A tryptophan sits in a loop at the edge of this binding site, near a short strand, a hydrophobic helix face and the end of the chain. It belongs to the target, a winged helix-turn-helix domain-containing protein from Pseudonocardiaceae. The binder is a nanobody of 122 residues.

Target sequence: MTHTVRVHDRPVPLTRKEFELLTLLACHPGDVVGRRQILRQVWDDDDLTRSRTIDTHVNSLRRKLGSSDWVVTVRGVGFRLAEI

Starting nanobody: QVQLQESGGGLVQAGGSLRLSCAASGSIYRILSMGWYRQAPGKEREFVATIVSGVLTIYADSVKGRFTISRDNAKNTVYLQMNSLKPEDTAVYYCAVAARSRSDPSRTYDYWGQGTQVTVSS

Co-folded model of the target and the binder:
Amino acid sequence: MTHTVRVHDRPVPLTRKEFELLTLLACHPGDVVGRRQILRQVWDDDDLTRSRTIDTHVNSLRRKLGSSDWVVTVRGVGFRLAEI
Amino acid sequence: QVQLQESGGGLVQAGGSLRLSCAASGSIYRILSMGWYRQAPGKEREFVATIVSGVLTIYADSVKGRFTISRDNAKNTVYLQMNSLKPEDTAVYYCAVAARSRSDPSRTYDYWGQGTQVTVSS
Repeated sequence: MTHTVRVHDRPVPLTRKEFELLTLLACHPGDVVGRRQILRQVWDDDDLTRSRTIDTHVNSLRRKLGSSDWVVTVRGVGFRLAEI
Repeated sequence: QVQLQESGGGLVQAGGSLRLSCAASGSIYRILSMGWYRQAPGKEREFVATIVSGVLTIYADSVKGRFTISRDNAKNTVYLQMNSLKPEDTAVYYCAVAARSRSDPSRTYDYWGQGTQVTVSS
């Protein structure tokens, strides 16, 4: 157990990279965070050939947070945290 | 125009507790998140904790298990309960709020408090 995230006060165990991705999105709520920025800030990389790693982690986040509504895909650009 | 009022900082012995508060007021259309960052001398500001939509809470690894973030929705106030404080928690703590104001309700802005000093002595 490396990170602490709760939804409705229930703990949600995340991997290190899932946590870092969620935190990045949560620091810019409502704003689209681009794929290059995500790779740079979460994976210390700006090689877009690794961009599908982001998609894998987003899918895992959606499953672990209990709803696909938390993370919104903005096609061709990146991802954002939903405005709830 | 959204204003933030922070309180609760101070000097405390290692192992002690403090509770920070930050109240948001002004022309608020919607608060998206409320949270805390801190900055120690000579270091970059770092994330501490945030609560998004009042239900999603996220903590930095360095504070997990010791700090608890909560929000009073009726008062637009976020709290940071800091327990088991260590000297390395010494920093200026900043309240950060992502919100939409009534003057520009389509755009999210980041609002920052003035900071409150927390000093943990050994």

Numbering runs sequentially along each chain and follows no antibody scheme. Every structure here, and every gain, loss or tie, is a computational estimate rather than a measurement.

At the start, the binder's CDR2 lies along the target's first strand, with backbone hydrogen bonds from Val55 to target His8 and from Thr57 to target Arg6. Binder Leu56 rests against target Leu22 and Trp70, and binder Ile58 against target Val5, Phe19 and Leu22. The binder's Arg30 and Arg100 form salt bridges with target Glu83. Each round mutates the binder and compares the result with the reference, the best design so far.

## Round 1: positions 50 and 57

The CDR2 pair p.Thr50Ile/p.Thr57Glu ranks far better than the starting design. Thr50 has no steady partner, whereas Ile50 grazes target Ala26. Glu57 keeps the backbone bond to target Arg6 and adds side-chain packing and a salt bridge there, despite the like charge of target Asp9 nearby. Elsewhere, binder Lys64 meets target Thr4, and binder Asp61 loses its hydrogen bond to target His3. Either mutation could drive the gain, and both enter the reference.

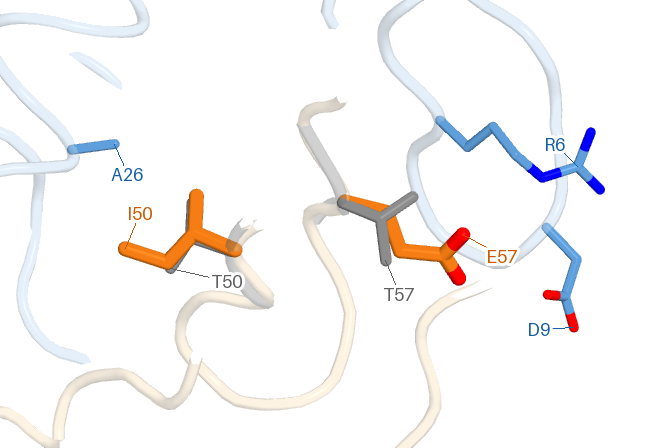
p.Thr50Ile/p.Thr57Glu near target Arg6, Asp9 and Ala26, with old side chains gray, new ones orange and target residues blue. Only one of the repeated predictions is pictured each time, with dashes for its possible hydrogen bonds; some don't hold up in repeat predictions, and the text doesn't count them.

## Round 2: positions 58 and 98

With p.Ile58Leu/p.Ala98Leu, predicted affinity is far lower. In the reference, Ile58 fills the hydrophobic patch around target Phe19, and Ala98 in CDR3 touches target Pro29. The variant cannot be placed on the target with confidence. Altered branching at 58 or extra bulk at 98 could be responsible, and neither is kept.

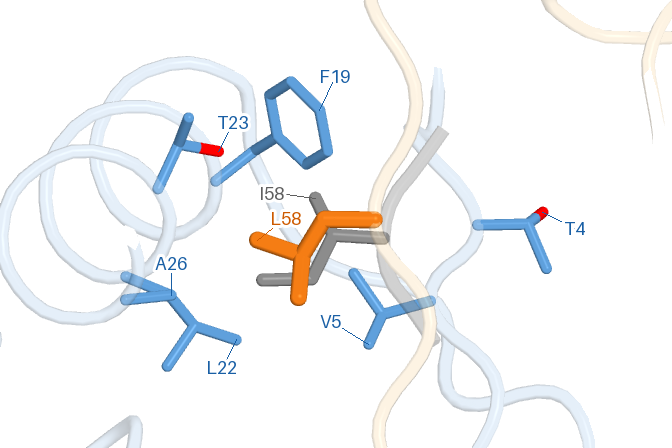
p.Ile58Leu with target Val5, Phe19 and Leu22.

## Round 3: position 55

p.Val55Phe is expected to hurt. Like valine, phenylalanine bonds to the backbone of target His8 and leans on His8 and Trp70, and it also reaches target Ile84. The contacts do not explain the loss, but they show that touching more of the target need not help. Valine stays.

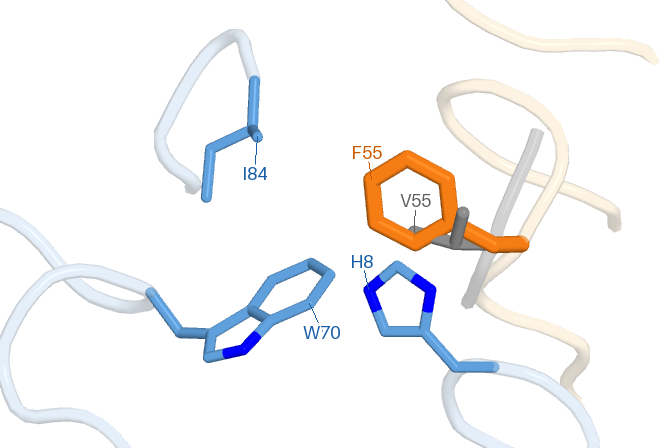
p.Val55Phe beside target His8, Trp70 and Ile84.

## Round 4: positions 53 and 57

The variant p.Ser53Arg/p.Glu57Ile ranks better and becomes the reference. Ser53 only brushes target Ala82 and Ile84. Arg53 stretches across target Trp70, Glu83 and Ile84 and hydrogen-bonds to the backbone of Ala82 and Ile84. Ile57 retains the backbone bond to target Arg6 but gives up the packing and salt bridge, while binder Tyr37 gains contact with target Cys27. Arginine's reach is a plausible source of the gain, although the pairing leaves this open.

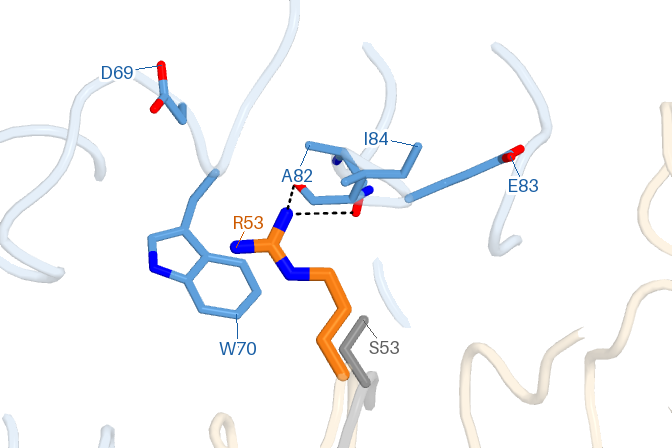
p.Ser53Arg among target Trp70, Ala82, Glu83 and Ile84.

## Round 5: position 55

On the updated reference, p.Val55Phe ranks far worse and is dropped. Position 55 keeps its contacts with target His8 and Trp70, but other parts shift: binder Leu32 trades target Glu83 for Pro29, and binder Phe47 leaves target Cys27. The ring may fit only by displacing the rest of the nanobody.

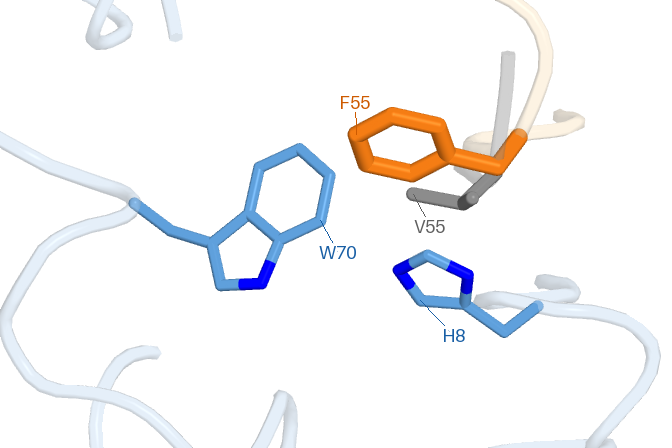
p.Val55Phe with target His8 and Trp70.

## Round 6: position 98

Predicted affinity is lower for p.Ala98Trp. Tryptophan preserves alanine's contact with target Pro29 and adds a hydrogen bond to its backbone. However, binder Leu56 loses target Leu22, and binder Arg100 loses its salt bridge to target Glu83. The bulk seems to cost more elsewhere than it earns locally, and Ala98 remains.

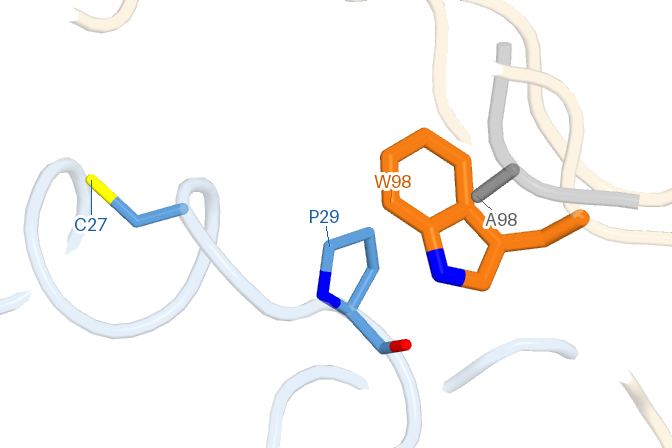
p.Ala98Trp near target Cys27 and Pro29.

## Round 7: position 53

p.Arg53Asp is expected to hurt greatly. Aspartate still touches target Ile84 and bonds to its backbone, but arginine's contacts with target Trp70, Ala82 and Glu83 disappear. A short acid probably lacks the reach and may be repelled by target Asp69 and Glu83. Arginine is retained.

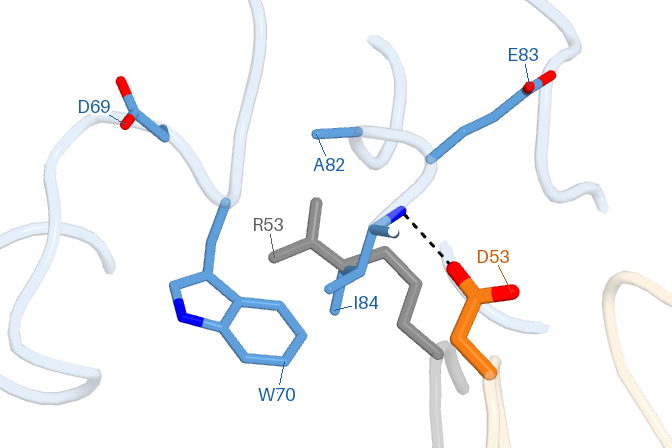
p.Arg53Asp with target Asp69, Trp70, Glu83 and Ile84.

## Round 8: position 55

The mutation p.Val55Ile ranks worse and is set aside. Isoleucine keeps valine's interactions with target His8 and Trp70 and extends to target Val7. No lost contact accounts for this result, but together with the phenylalanine variants it suggests little room for anything larger than valine.

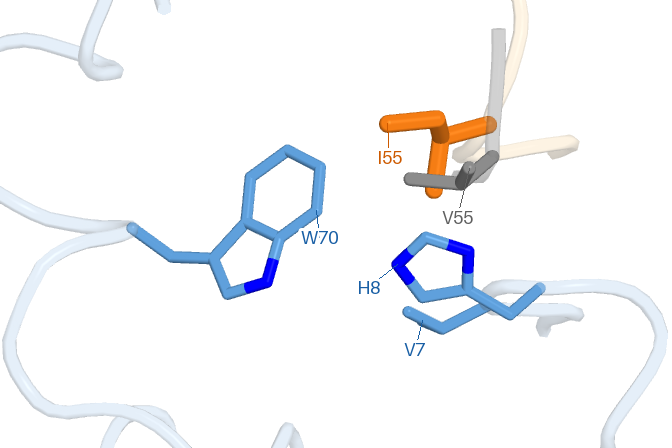
p.Val55Ile beside target Val7, His8 and Trp70.

## Round 9: positions 50 and 57

For p.Ile50Val/p.Ile57Thr, predicted affinity is lower. Ile50 now sits firmly against target Ala26, which the shorter valine only skims. Thr57 makes the same backbone bond to target Arg6 as Ile57. Binder Tyr37 loses target Cys27, while binder Tyr59 gains target Thr4. Looser packing against the helix may matter, though either mutation could contribute. The reference stands.

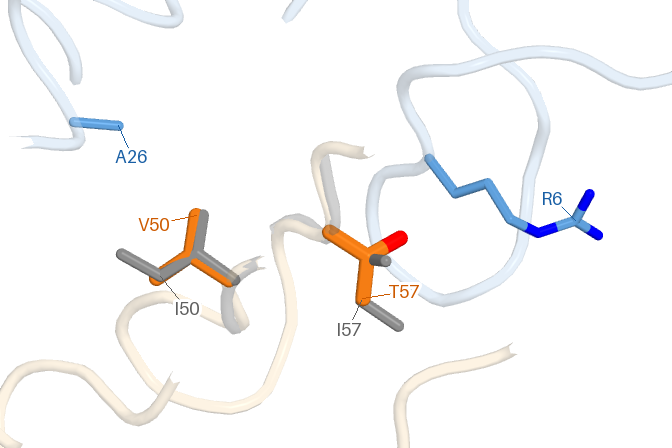
p.Ile50Val/p.Ile57Thr near target Arg6 and Ala26.

## Round 10: position 50

p.Ile50Pro ranks far worse, so isoleucine stays. Proline makes no lasting contact in place of the one with target Ala26, and the binder's framework residues Tyr37 and Phe47 both leave target Cys27. Proline lacks a backbone NH and restricts the chain's shape, so it may also distort the base of CDR2.

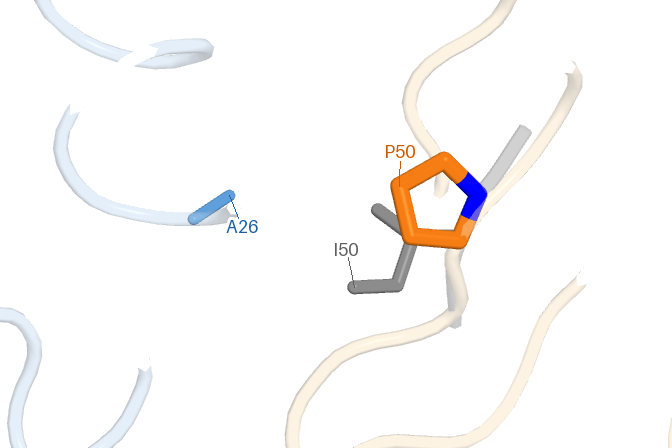
p.Ile50Pro opposite target Ala26.

## Round 11: position 56

Predicted affinity is far lower with p.Leu56Val, which is discarded. Leucine lies against target Leu22 and Trp70, whereas the valine variant yields no reliable model of the complex. Valine is also hydrophobic, so its shorter reach or its branching next to the backbone is the likely problem.

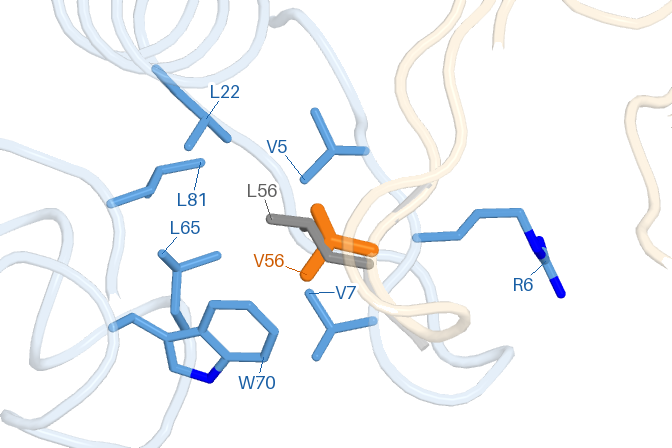
p.Leu56Val among target Val7, Leu22, Trp70 and Leu81.

## Round 12: position 56

p.Leu56Thr is expected to hurt badly. Leucine's fit against target Leu22 and Trp70 gives way to an uncertain placement of the whole binder. Threonine shares valine's shape and brings a hydroxyl into nonpolar surroundings, which probably suits the pocket poorly. Leucine remains.

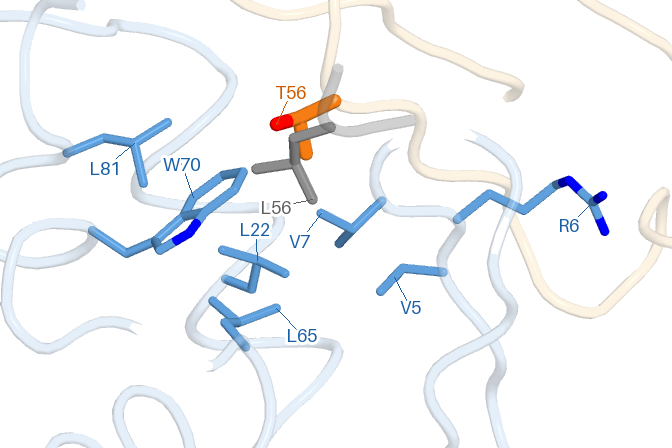
p.Leu56Thr among target Val7, Leu22, Trp70 and Leu81.

## Round 13: position 57

The mutation p.Ile57Tyr ranks better and is carried forward. Isoleucine offers only the backbone bond to target Arg6; tyrosine keeps it and also lies against that residue. Aromatic rings pair well with arginine's flat, charged group, which may explain the gain. Binder Tyr59 picks up target Thr4, although binder Leu56 slips away from target Leu22.

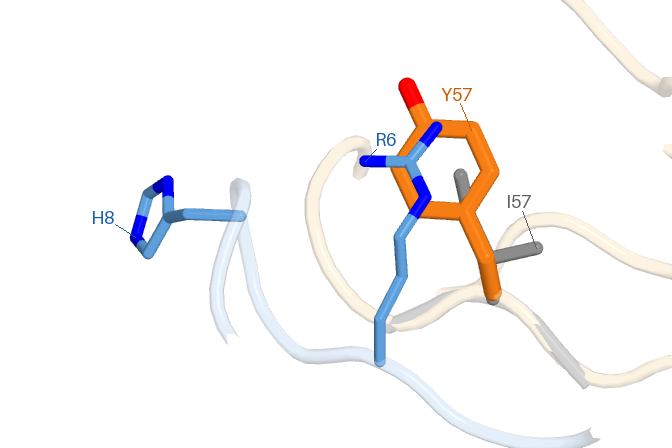
p.Ile57Tyr beside target Arg6 and His8.

## Round 14: positions 57 and 108

With p.Tyr57Ile/p.Thr108Ala, the design ranks worse. Position 57 keeps its backbone bond but loses its packing against target Arg6. In CDR3, Thr108 lightly touches target Pro29 and Glu83, and alanine only Pro29. Binder Arg30 regains a salt bridge to target Glu83, to no net benefit. The result agrees with round 13, so it says little about Ala108 itself. Neither mutation is kept.

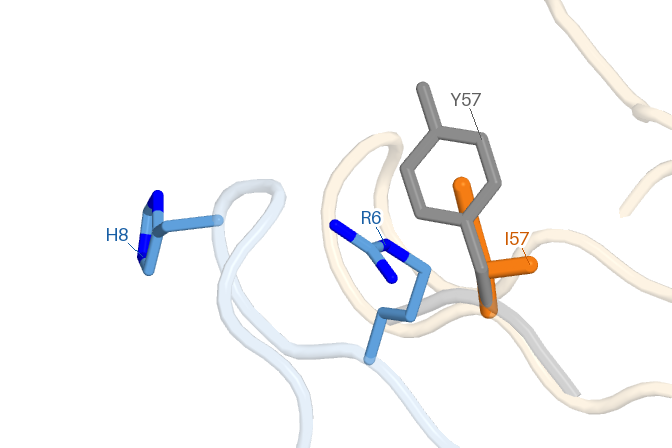
p.Tyr57Ile beside target Arg6 and His8.

## Round 15: positions 50 and 53

Restoring starting residues through p.Ile50Thr/p.Arg53Ser makes predicted affinity far lower. Thr50 loses isoleucine's light touch on target Ala26. Ser53 still meets target Ile84 but lacks arginine's backbone hydrogen bond there and its contacts with target Trp70 and Glu83. Binder Phe47 also leaves target Cys27. Ile50 and Arg53 evidently matter as a pair, in unknown shares, and both stay.

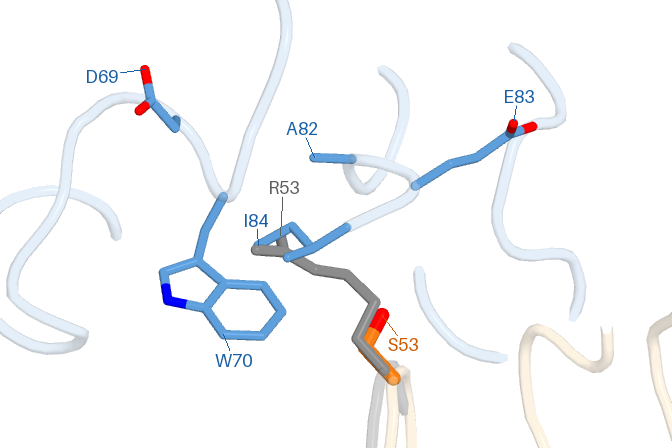
p.Arg53Ser with target Trp70, Glu83 and Ile84.

## Round 16: positions 32 and 56

p.Leu32Ile/p.Leu56Val ranks far worse and is rejected. In CDR1, isoleucine touches target Glu83 just as leucine does. Val56 keeps leucine's contact with target Trp70 and adds Val7, while binder Tyr59 loses target Thr4. These contacts explain little, but round 11 makes valine the likelier cause.

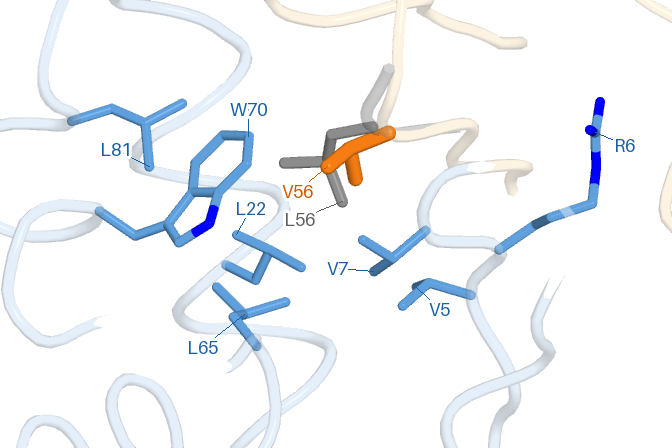
p.Leu56Val with target Val7, Leu22 and Trp70.

## Round 17: positions 56 and 57

The pair p.Leu56Arg/p.Tyr57Arg is expected to hurt severely. Leu56 contacts target Trp70 and Tyr57 contacts target Arg6 in the reference, but the variant has no dependable binding arrangement. Arg56 would bring charge into a hydrophobic pocket, and Arg57 would face the like charge of target Arg6. Either could be costly, and the reference is unchanged.

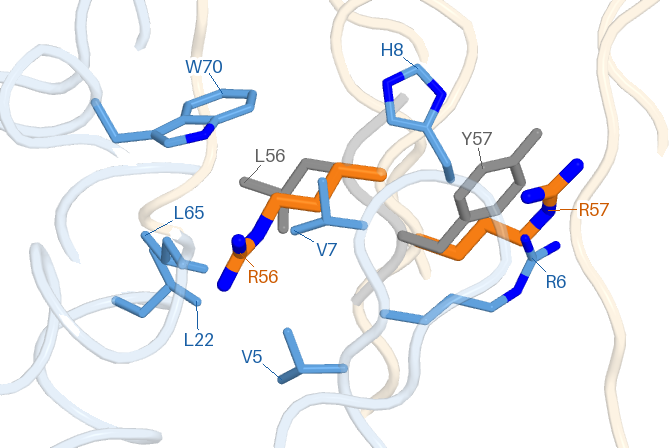
p.Leu56Arg/p.Tyr57Arg laid onto the earlier design's pose, near target Arg6, Leu22 and Trp70.

## Round 18: positions 33 and 98

Predicted affinity is lower for p.Ser33Lys/p.Ala98Gln. Ser33 in CDR1 scarcely meets target Pro29, whereas lysine rests on it and bonds to the backbone of target Cys27. Gln98 exchanges alanine's Pro29 contact for packing and a hydrogen bond with target His28. Meanwhile, binder Tyr37 loses target Cys27 and binder Val52 loses target Leu81. The new polar contacts may come at the expense of hydrophobic fit, and neither mutation is adopted.

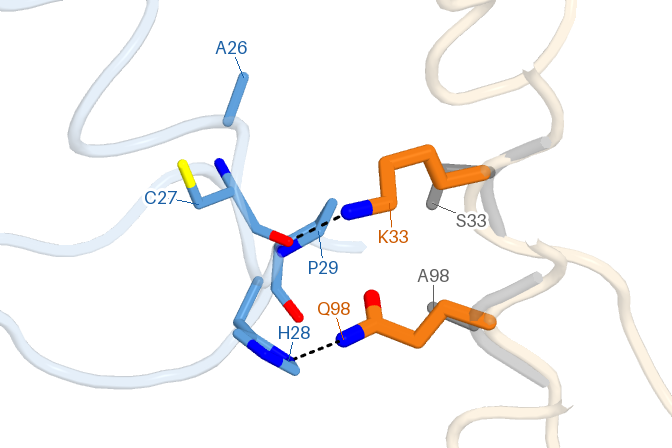
p.Ser33Lys/p.Ala98Gln near target Cys27, His28 and Pro29.

## Round 19: position 110

p.Asp110Arg in CDR3 is expected to help and joins the reference. Aspartate only grazes target Pro29, while arginine lies against it and hydrogen-bonds to the backbone of target Cys27. Binder Gly65 also gains a backbone bond with target Met1. Cys27 ends a helix, where exposed carbonyls generally suit a positive hydrogen-bond donor better than an acid, which may explain the gain.

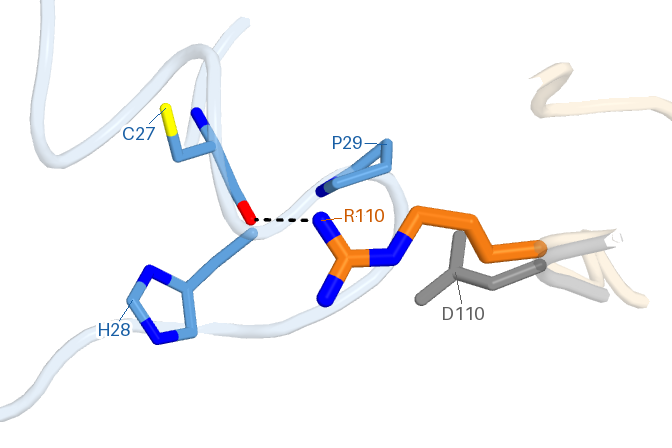
p.Asp110Arg beside target Cys27, His28 and Pro29.

## The resulting design

The best design overall carries p.Thr50Ile/p.Ser53Arg/p.Thr57Tyr/p.Asp110Arg. It ranks far better than the start, and its interface is predicted with confidence.

Final nanobody: QVQLQESGGGLVQAGGSLRLSCAASGSIYRILSMGWYRQAPGKEREFVAIIVRGVLYIYADSVKGRFTISRDNAKNTVYLQMNSLKPEDTAVYYCAVAARSRSDPSRTYRYWGQGTQVTVSS

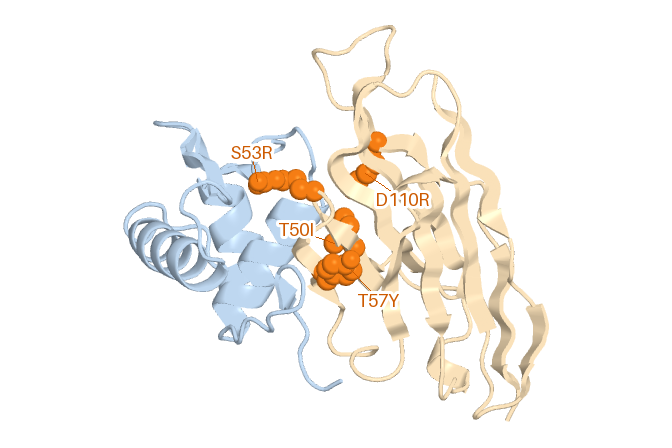
The whole final complex, with the target pale blue, the binder pale orange and side chains that differ from the start as orange spheres.

The predictions favor a CDR2 that pairs its backbone with the target, through binder positions 55, 57 and 59 opposite target His8, Arg6 and Thr4. Along this stretch they prefer a compact valine at 55, leucine at 56 against target Trp70, and tyrosine at 57 against target Arg6. Binder Ile58 covers target Phe19 and Leu22, while binder Tyr37 and Phe47 meet the helix at Cys27. Isoleucine is the favored residue at nearby binder position 50.

At the margins, the predictions favor long, positive side chains that reach the target's backbone: binder Arg53 at target Ile84, and binder Arg110 at target Cys27. They disfavor proline at 50, aspartate at 53, added bulk at 55, and short branched residues at 56. Large residues at 98 and arginines at 56 and 57 also look unfavorable, though that evidence comes mostly from paired mutations.